Client: A phenylalanine stands out beside a tyrosine near the end of my target, an rRNA adenine N(6)-methyltransferase from Triticum, or possibly one domain of it.

The target sequence is: MLNARVNEELVAAAGVEEGDVVLEIGPGTGSLTAALLAAGATIVAVEKDKHMATLVRDRFGSTEQLKVIEEDITKFHVHSHFLPILEEKSHGKKKYAKVVSNLPFNVSTEVVKQILPMGDVFSVMVLMLQDEAALRLANASIQTPEYRPINVFVNFYSGKRVFL

My starting minibinder, 89 residues long, is: QKRAIVAFRIFPLEDDDGDGGSVVVVAYFAEEPSAEEIQRFIEELKDEIAELKEKIEEDEDGNEALEFILELLEIFLEVYQKLLKEAEQ

The two are predicted to dock like this:
């Protein structure tokens, strides 16, 4: 199970600020949702499971900072459905939203393929992926140097960028 | 107005229970580079993928961690190839 420290690291990795609009995919019990709310974000949560969607709504009650949409993310039309919500919830102050989510690995490949081309909507995507393969990677990375995180540096448009 | 990935990071994150772990994928989007710059990134990513495949083949016991990273890099490559096609329109 995720702990509060892990959720705080995801929020920090995304650079979540007060007033940010965050797309959360599969909030589950709302553990990450709570950390995002504590950072001052407004959350649009997409949840396929009606029971879990009800639990998250009940956990946080009626608030302007949380909107739960019962939908399969693969059927969620980001440009037609999410963009109007981003404009409304940011009060026109944020051109881009952020994606912060905790997902099973096999679902996350579809999410990555869908979201990464959407730089016109999102400024950052942070996904935590849980899977049997991911568990072995995490353990190996702790104990051996050859499993260190891969940093890819690309000399991008108008200047060099280095991700550390 | 098009924006593309300018950096990404993949790193492990151990949970407190000690029985599980996670991989965190972070991607940052910024003003889209030119088609030429996207093409260069694609070539660099292809080189990284080829080197990783060689390391995986040299490991006779298999290396699920490197195969996982390879799959993620191939997803990024596919995304960037689609972005290149759009930029060339």

How does it meet that phenylalanine?

Consultant: That is target F156, and binder V6, P33, F41 and Y80 gather around it. Elsewhere, the binder's two strands form backbone hydrogen bonds with the target, and its second helix lies against target F105, L116 and L137. All structures and binding effects here are computed estimates that experiments would have to confirm.

Client: Will D19K, V23F and V26T let the binder engage the target more strongly?

Consultant: No, less strongly, by prediction. In the binder's second strand, V23 pairs with the backbone of target L129 and touches A134, while V26 rests on target V126. The variant has no reliable pose. Phenylalanine may crowd the strand, but the other edits could also be responsible.

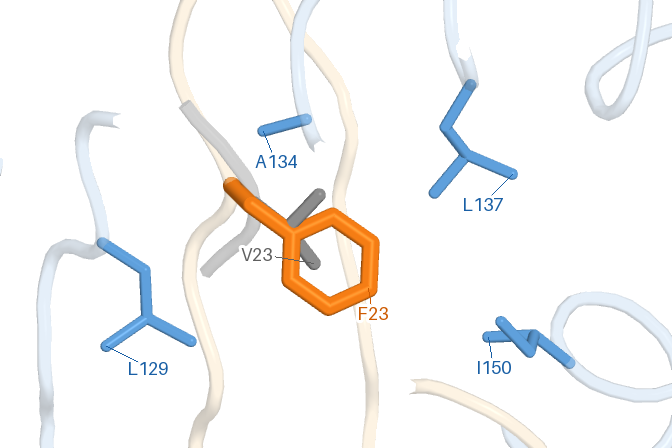
V23F is shown with the old side chain gray, the new one orange, and target L129, A134, L137 and I150 blue. In every panel, a dashed line is a polar contact in that particular model; the discussion ignores those that don't recur across predictions.

Client: Should I worry about what V6T and D17N do to binding?

Consultant: No, they seem to leave predicted binding alone. Binder V6, in the first strand, loses its packing against target F156 on becoming the more polar threonine, and loop residue 17 stops grazing target M1. Neither contact appears essential. The starting sequence remains the working design.

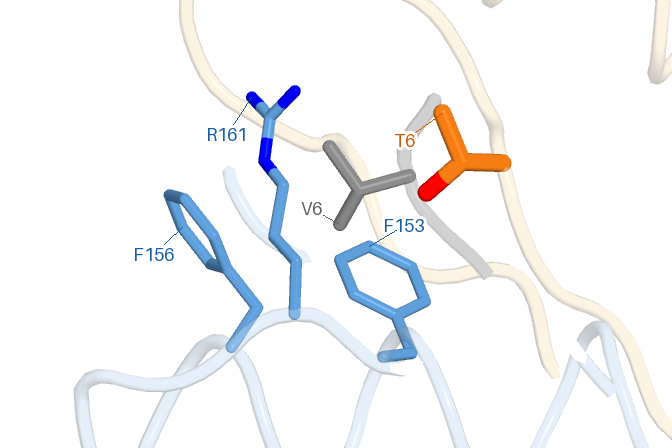
V6T is shown with target F153, F156 and R161.

Client: Say what F11L, G21E and V25I do to the interaction.

Consultant: They loosen the modelled interaction. Binder I25 keeps valine's backbone bond to target L127 and its packing on L129, while the other new residues only skim the target. The pose moves, separating binder P12 from target A138 and binder F41 from target V154. No single edit can be blamed.

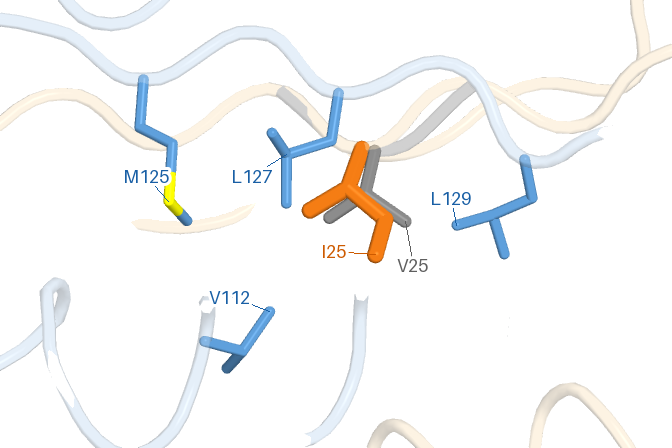
V25I is shown with target V112, M125, L127 and L129.

Client: After E44A, L66V and F68Y, how well does it bind?

Consultant: About as well as before, the prediction says. On the second helix, binder Y68 keeps the ring's contacts with target F105 and L129 and adds a hydrogen bond to S108. Binder positions 44 and 66 lose faint contacts, and a shifted pose costs some strand contacts, perhaps cancelling the gain.

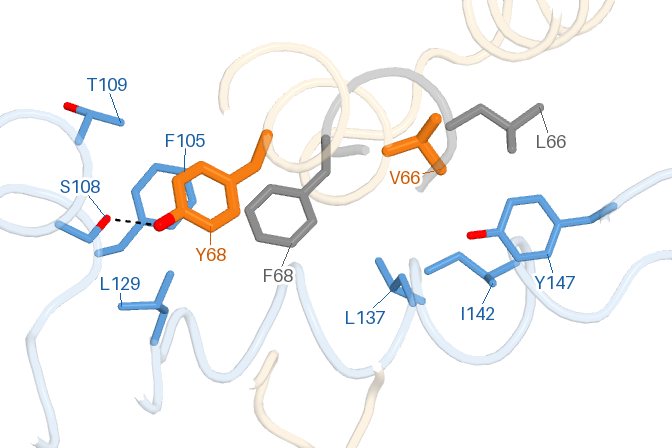
F68Y and L66V are shown with target residues including F105, S108, L129 and Y147.

Client: Do E14Y and A27G give better affinity than the working design has?

Consultant: No, about equal predicted affinity. Binder E14, in a loop, hardly reaches the target, whereas tyrosine lies against target A134, L135 and A138. However, the second strand loses its backbone bonds to target M125 and L129. Flexible glycine may unsettle that strand and offset the added packing.

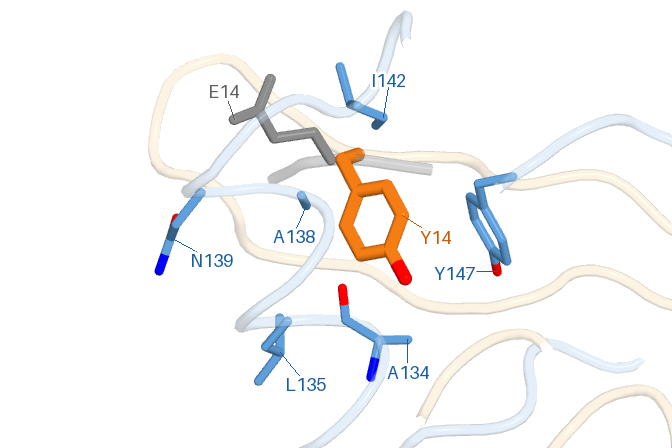
E14Y is shown with target residues including A134, L135 and A138.

Client: Consider D15S, E64Q and L73T. Do they raise, lower or preserve binding?

Consultant: They lower predicted binding. All three original residues touch the target only lightly, so their contacts explain little. Binder L73 loses its brush with target I150, and binder F41 leaves target V154. Threonine, polar and branched near the backbone, may suit the second helix poorly.

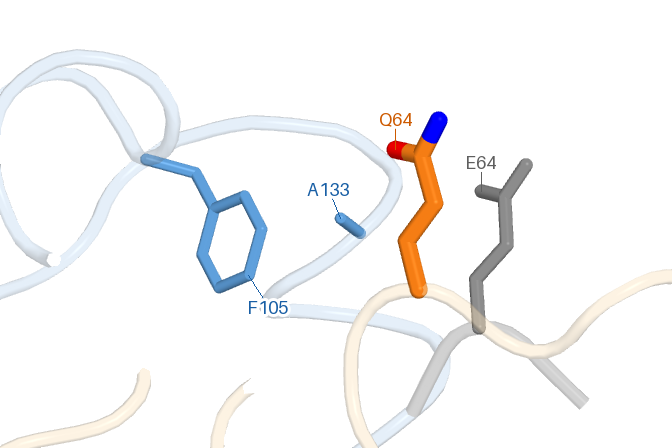
E64Q is shown with target F105 and A133, with the old binder laid onto the new pose.

Client: Will I10L and V23A make the binder hold on more strongly?

Consultant: No, it is expected to hold far less strongly. Binder I10 and V23 tie one strand each to the target backbone, at I150 and L129 respectively, and the variant cannot be placed with confidence. Both replacements favor strands less, which might weaken both attachments at once.

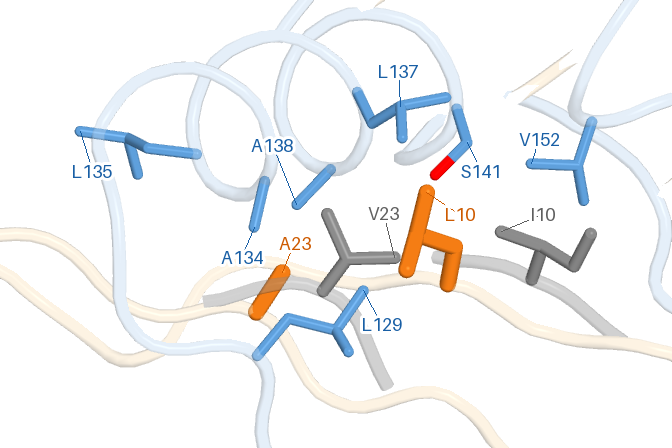
V23A and I10L are shown with target residues including L129, A134, L137 and V152.

Client: Should I worry about V23W with F68L?

Consultant: Yes, binding is predicted to worsen sharply. Binder V23 and F68 both meet target L129, and F68 also lies against target F105. No trustworthy pose emerges afterward. Tryptophan may be too bulky, and leucine gives up an aromatic contact, but their effects cannot be separated.

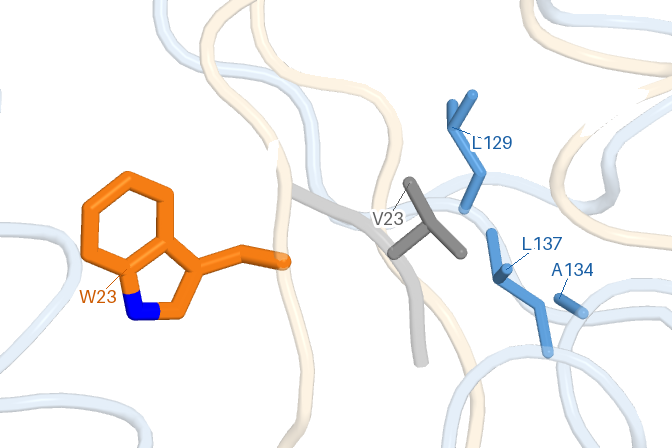
V23W is shown with target L129, A134 and L137, with the variant laid onto the earlier pose.

Client: What do E37Y and E48Y do to the interaction?

Consultant: They loosen it in the prediction. Both glutamates, on the first helix, are marginal to the interface. Binder Y48 gains packing against target P145 and R148, while Y37 stays marginal. The binder shifts, losing contacts with target A13, A134 and V154, which may outweigh the gain.

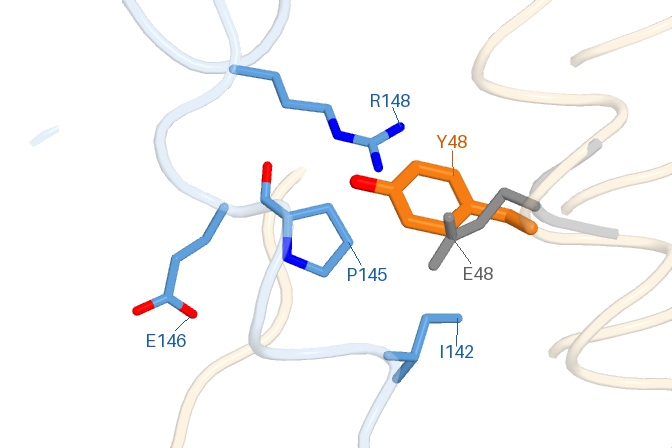
E48Y is shown with target I142, P145, E146 and R148, with the old binder laid onto the new pose.

Client: After A7K and D15V, how well does it bind?

Consultant: Probably less well, going by the prediction. Binder V15 gives the loop a hydrophobic contact with target V6 and M128, while K7, like alanine, finds no lasting partner. The pose changes and binder F41 loses both target V154 and F156, a plausible cost.

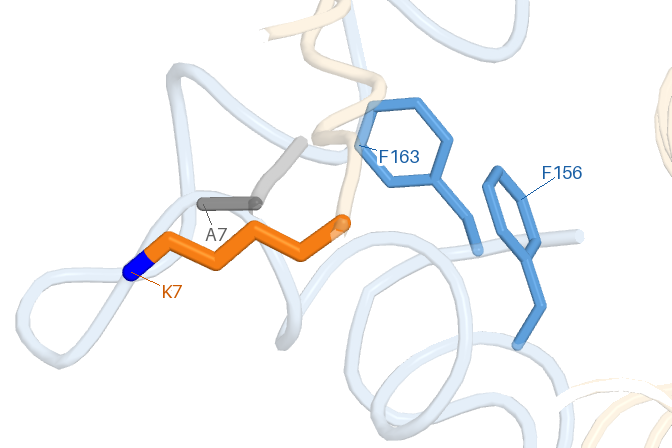
A7K is shown with target F156 and F163.

Client: Do D19E, V23E and E64D give better affinity than the working design has?

Consultant: No, poorer computed affinity. Binder D64 forms a salt bridge with target R136, and position 19 loses only a glancing contact. But binder E23 gives up valine's backbone bond to target L129 and its packing on A134. A charge probably fits that nonpolar patch badly.

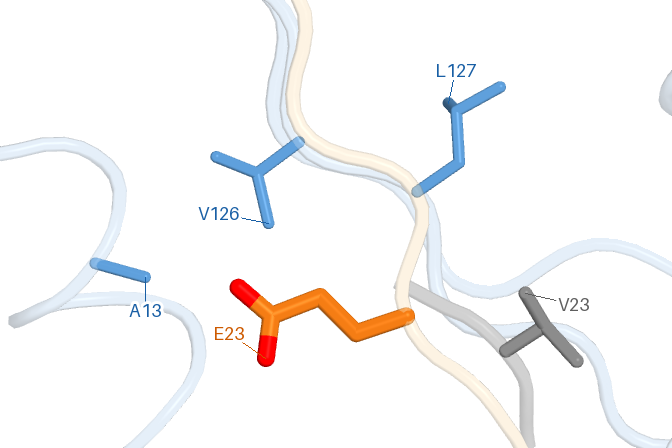
V23E is shown with target A13, V126 and L127, with the old binder laid onto the new pose.

Client: Consider S22W. Does it raise, lower or preserve binding?

Consultant: It raises predicted binding, and joins the working design. At the start of the second strand, serine touches target M128, whereas tryptophan lies against target Y147 and takes over binder V23's backbone bond to target L129. The binder resettles, and its F8 gains a backbone bond to target V152. This lone edit earns the credit, though the benefit may come from the ring, the new pose or both.

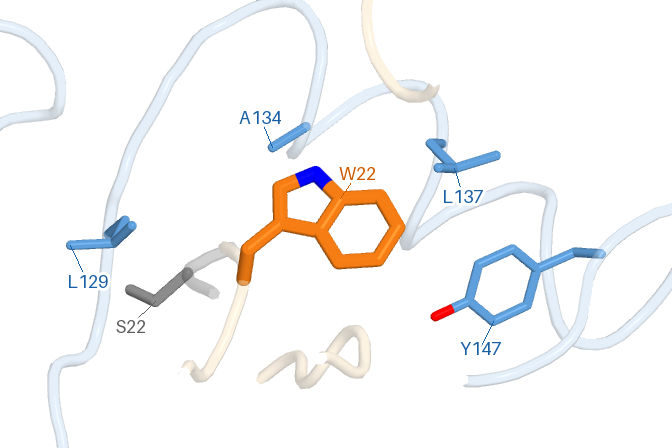
S22W is shown with target L129, A134, L137 and Y147, with the old binder laid onto the new pose.

Client: Will V6I and I10L let that design engage more strongly?

Consultant: No, much less strongly, as modelled. Binder V6 and I10 now pair with the backbone of target V154 and I150. Both bonds vanish, with I6 turning to target L116 and L10 to target L137, I142 and L164. Hydrophobic contact seems a poor substitute for strand pairing. Both variants containing I10L fare very badly, though neither isolates it.

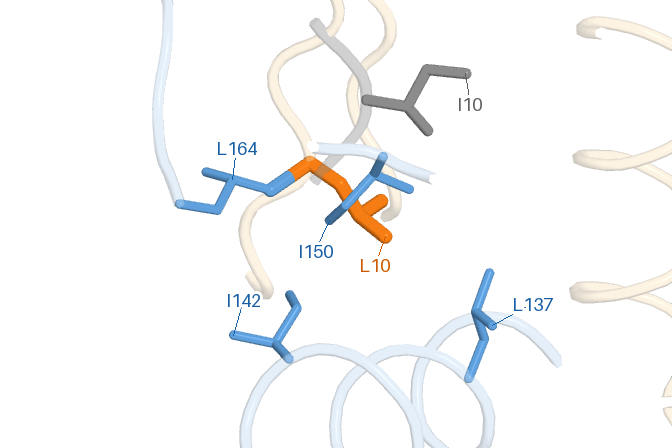
I10L is shown with target L137, I142, I150 and L164.

Client: Should I worry about E14A with F29W?

Consultant: No, they are predicted to enhance binding greatly, and both enter the working design. Binder F29, in the second strand, rests on target F156 beforehand. Tryptophan instead nestles among target I115, L116, G119 and F122 through M125, hydrogen bonding to the backbones of L116 and S123. Its broad ring and NH donor plausibly suit this largely nonpolar pocket.

The first strand's pairing also slides by two residues, so binder V6, F8 and I10 face target F156, V154 and V152. Binder position 14 stays peripheral, making W29 the likelier cause, though that is unproven.

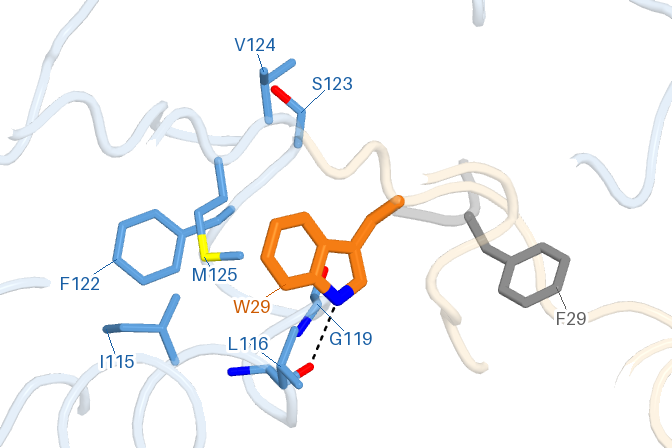
F29W is shown with target I115, L116, G119, F122, S123, V124 and M125.

Client: Say what I10Y, G18Y and F76M do to the interaction.

Consultant: They loosen it severely in the prediction. Binder Y18 gives the loop new packing against target L2, V6 and M128, and M76 keeps phenylalanine's contact with target L116. But Y10 loses the backbone bond to target V152, and the strand's bonds to target V154 and F156 go too. That unzipping probably dominates.

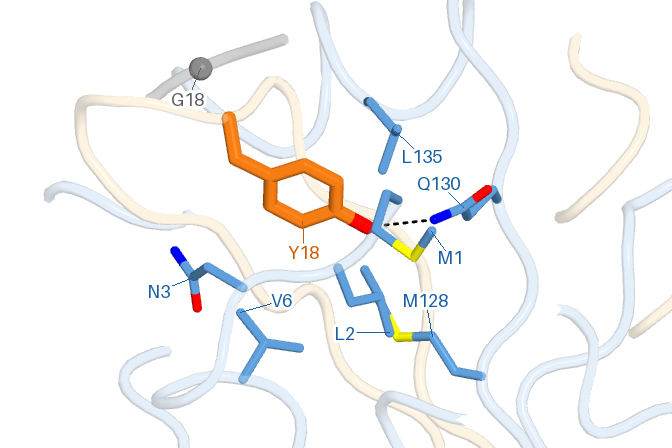
G18Y is shown with target residues including L2, V6, M128 and Q130.

Client: After L13Y, Y28K and V79Y, how well does it bind?

Consultant: Better than before, by prediction, so all three are carried forward. Where binder L13 only grazes target V6 and M128, tyrosine settles against them and hydrogen bonds to target E9, apparently using both ring and hydroxyl. Binder K28 gives up tyrosine's bond to target A13, and Y79 stays on target L116. Binder E44 also gains a salt bridge with target R161. The credit belongs to the set.

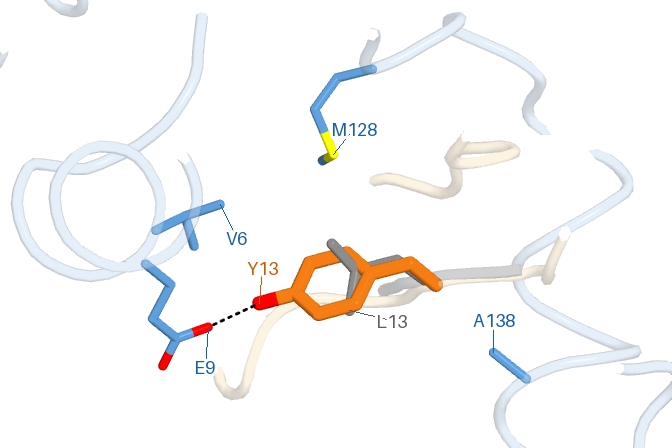
L13Y is shown with target V6, E9, M128 and A138.

Client: Do G20N and V26I improve on the working design's affinity?

Consultant: No, expected affinity is about equal. Binder loop position 20 still just brushes target L135, and I26 rests on target V126 as valine does. The extra carbon seems to add little, and neither edit is kept.

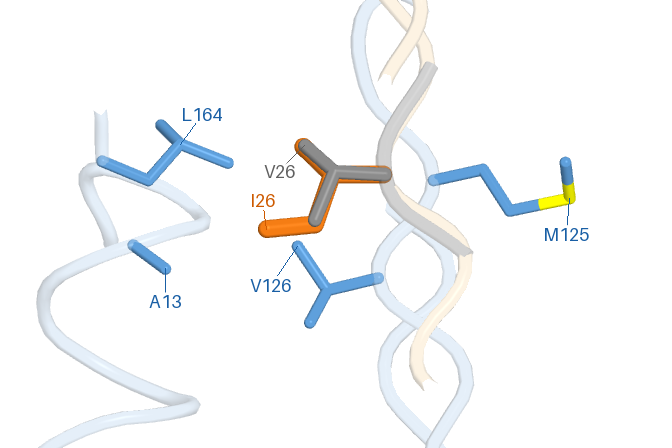
V26I is shown with target A13, M125, V126 and L164.

Client: Consider Q1S. Does it raise, lower or preserve binding?

Consultant: It preserves computed binding and is not kept. Neither residue at the binder's tip makes a lasting target contact. Elsewhere, binder E31 gains a hydrogen bond to target Y157, while binder E44 loses its salt bridge.

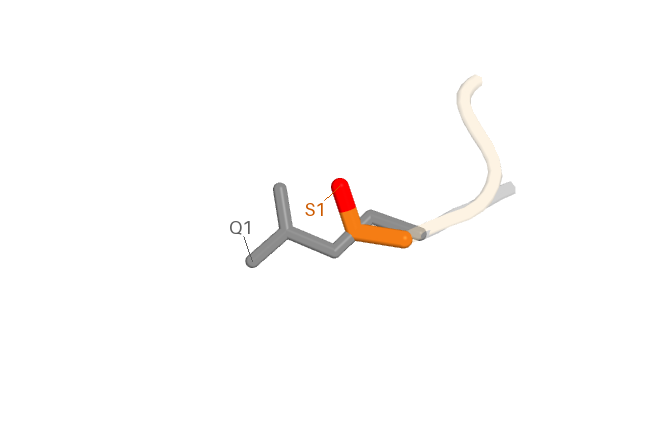
Q1S is shown with no target residue close enough to draw.

Client: Which design is best overall?

Consultant: The one carrying L13Y, E14A, S22W, Y28K, F29W and V79Y. It is predicted to bind far better than the start, with a confidently modelled interface.

Its sequence is: QKRAIVAFRIFPYADDDGDGGWVVVVAKWAEEPSAEEIQRFIEELKDEIAELKEKIEEDEDGNEALEFILELLEIFLEYYQKLLKEAEQ

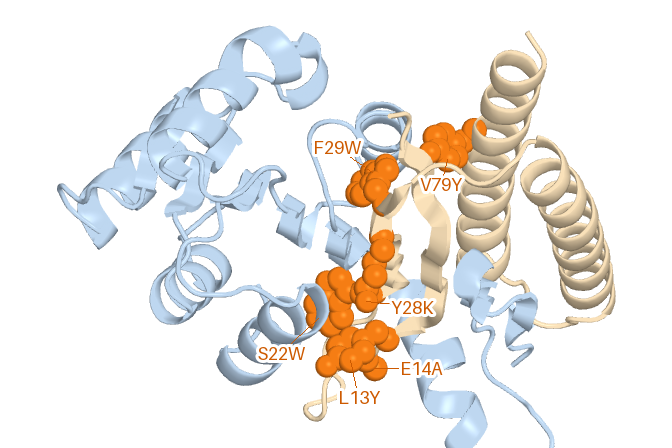
The final complex is shown with the target pale blue, the binder pale orange, and side chains that differ from the start as orange spheres.

Client: What does this target want from a binder?

Consultant: The predictions favor two strands paired with its backbone. Binder V6, F8 and I10 run along target F156, V154 and V152, while binder V23, V25, A27 and W29 follow target L129, L127, M125 and S123. Strand-friendly isoleucine at 10 and valine at 23 look safest, since every variant altering either does worse, although always alongside other edits.

Around that frame, they favor particular aromatics: binder W29 in the pocket by target L116 and F122, binder W22 against target L2 and M128 through Q130, and binder Y13 beside target E9. The helices supply hydrophobic cover, with binder F41 and Y80 on target F156, a ring at binder 68 on target F105, and binder F76 and Y79 on target L116.

They argue against bulk, charge or a smaller side chain at binder 23, and against leucine or tyrosine at 10. Above all, avoid trading backbone pairing or established packing for a peripheral contact: variants that do so are predicted to bind no better, and often worse.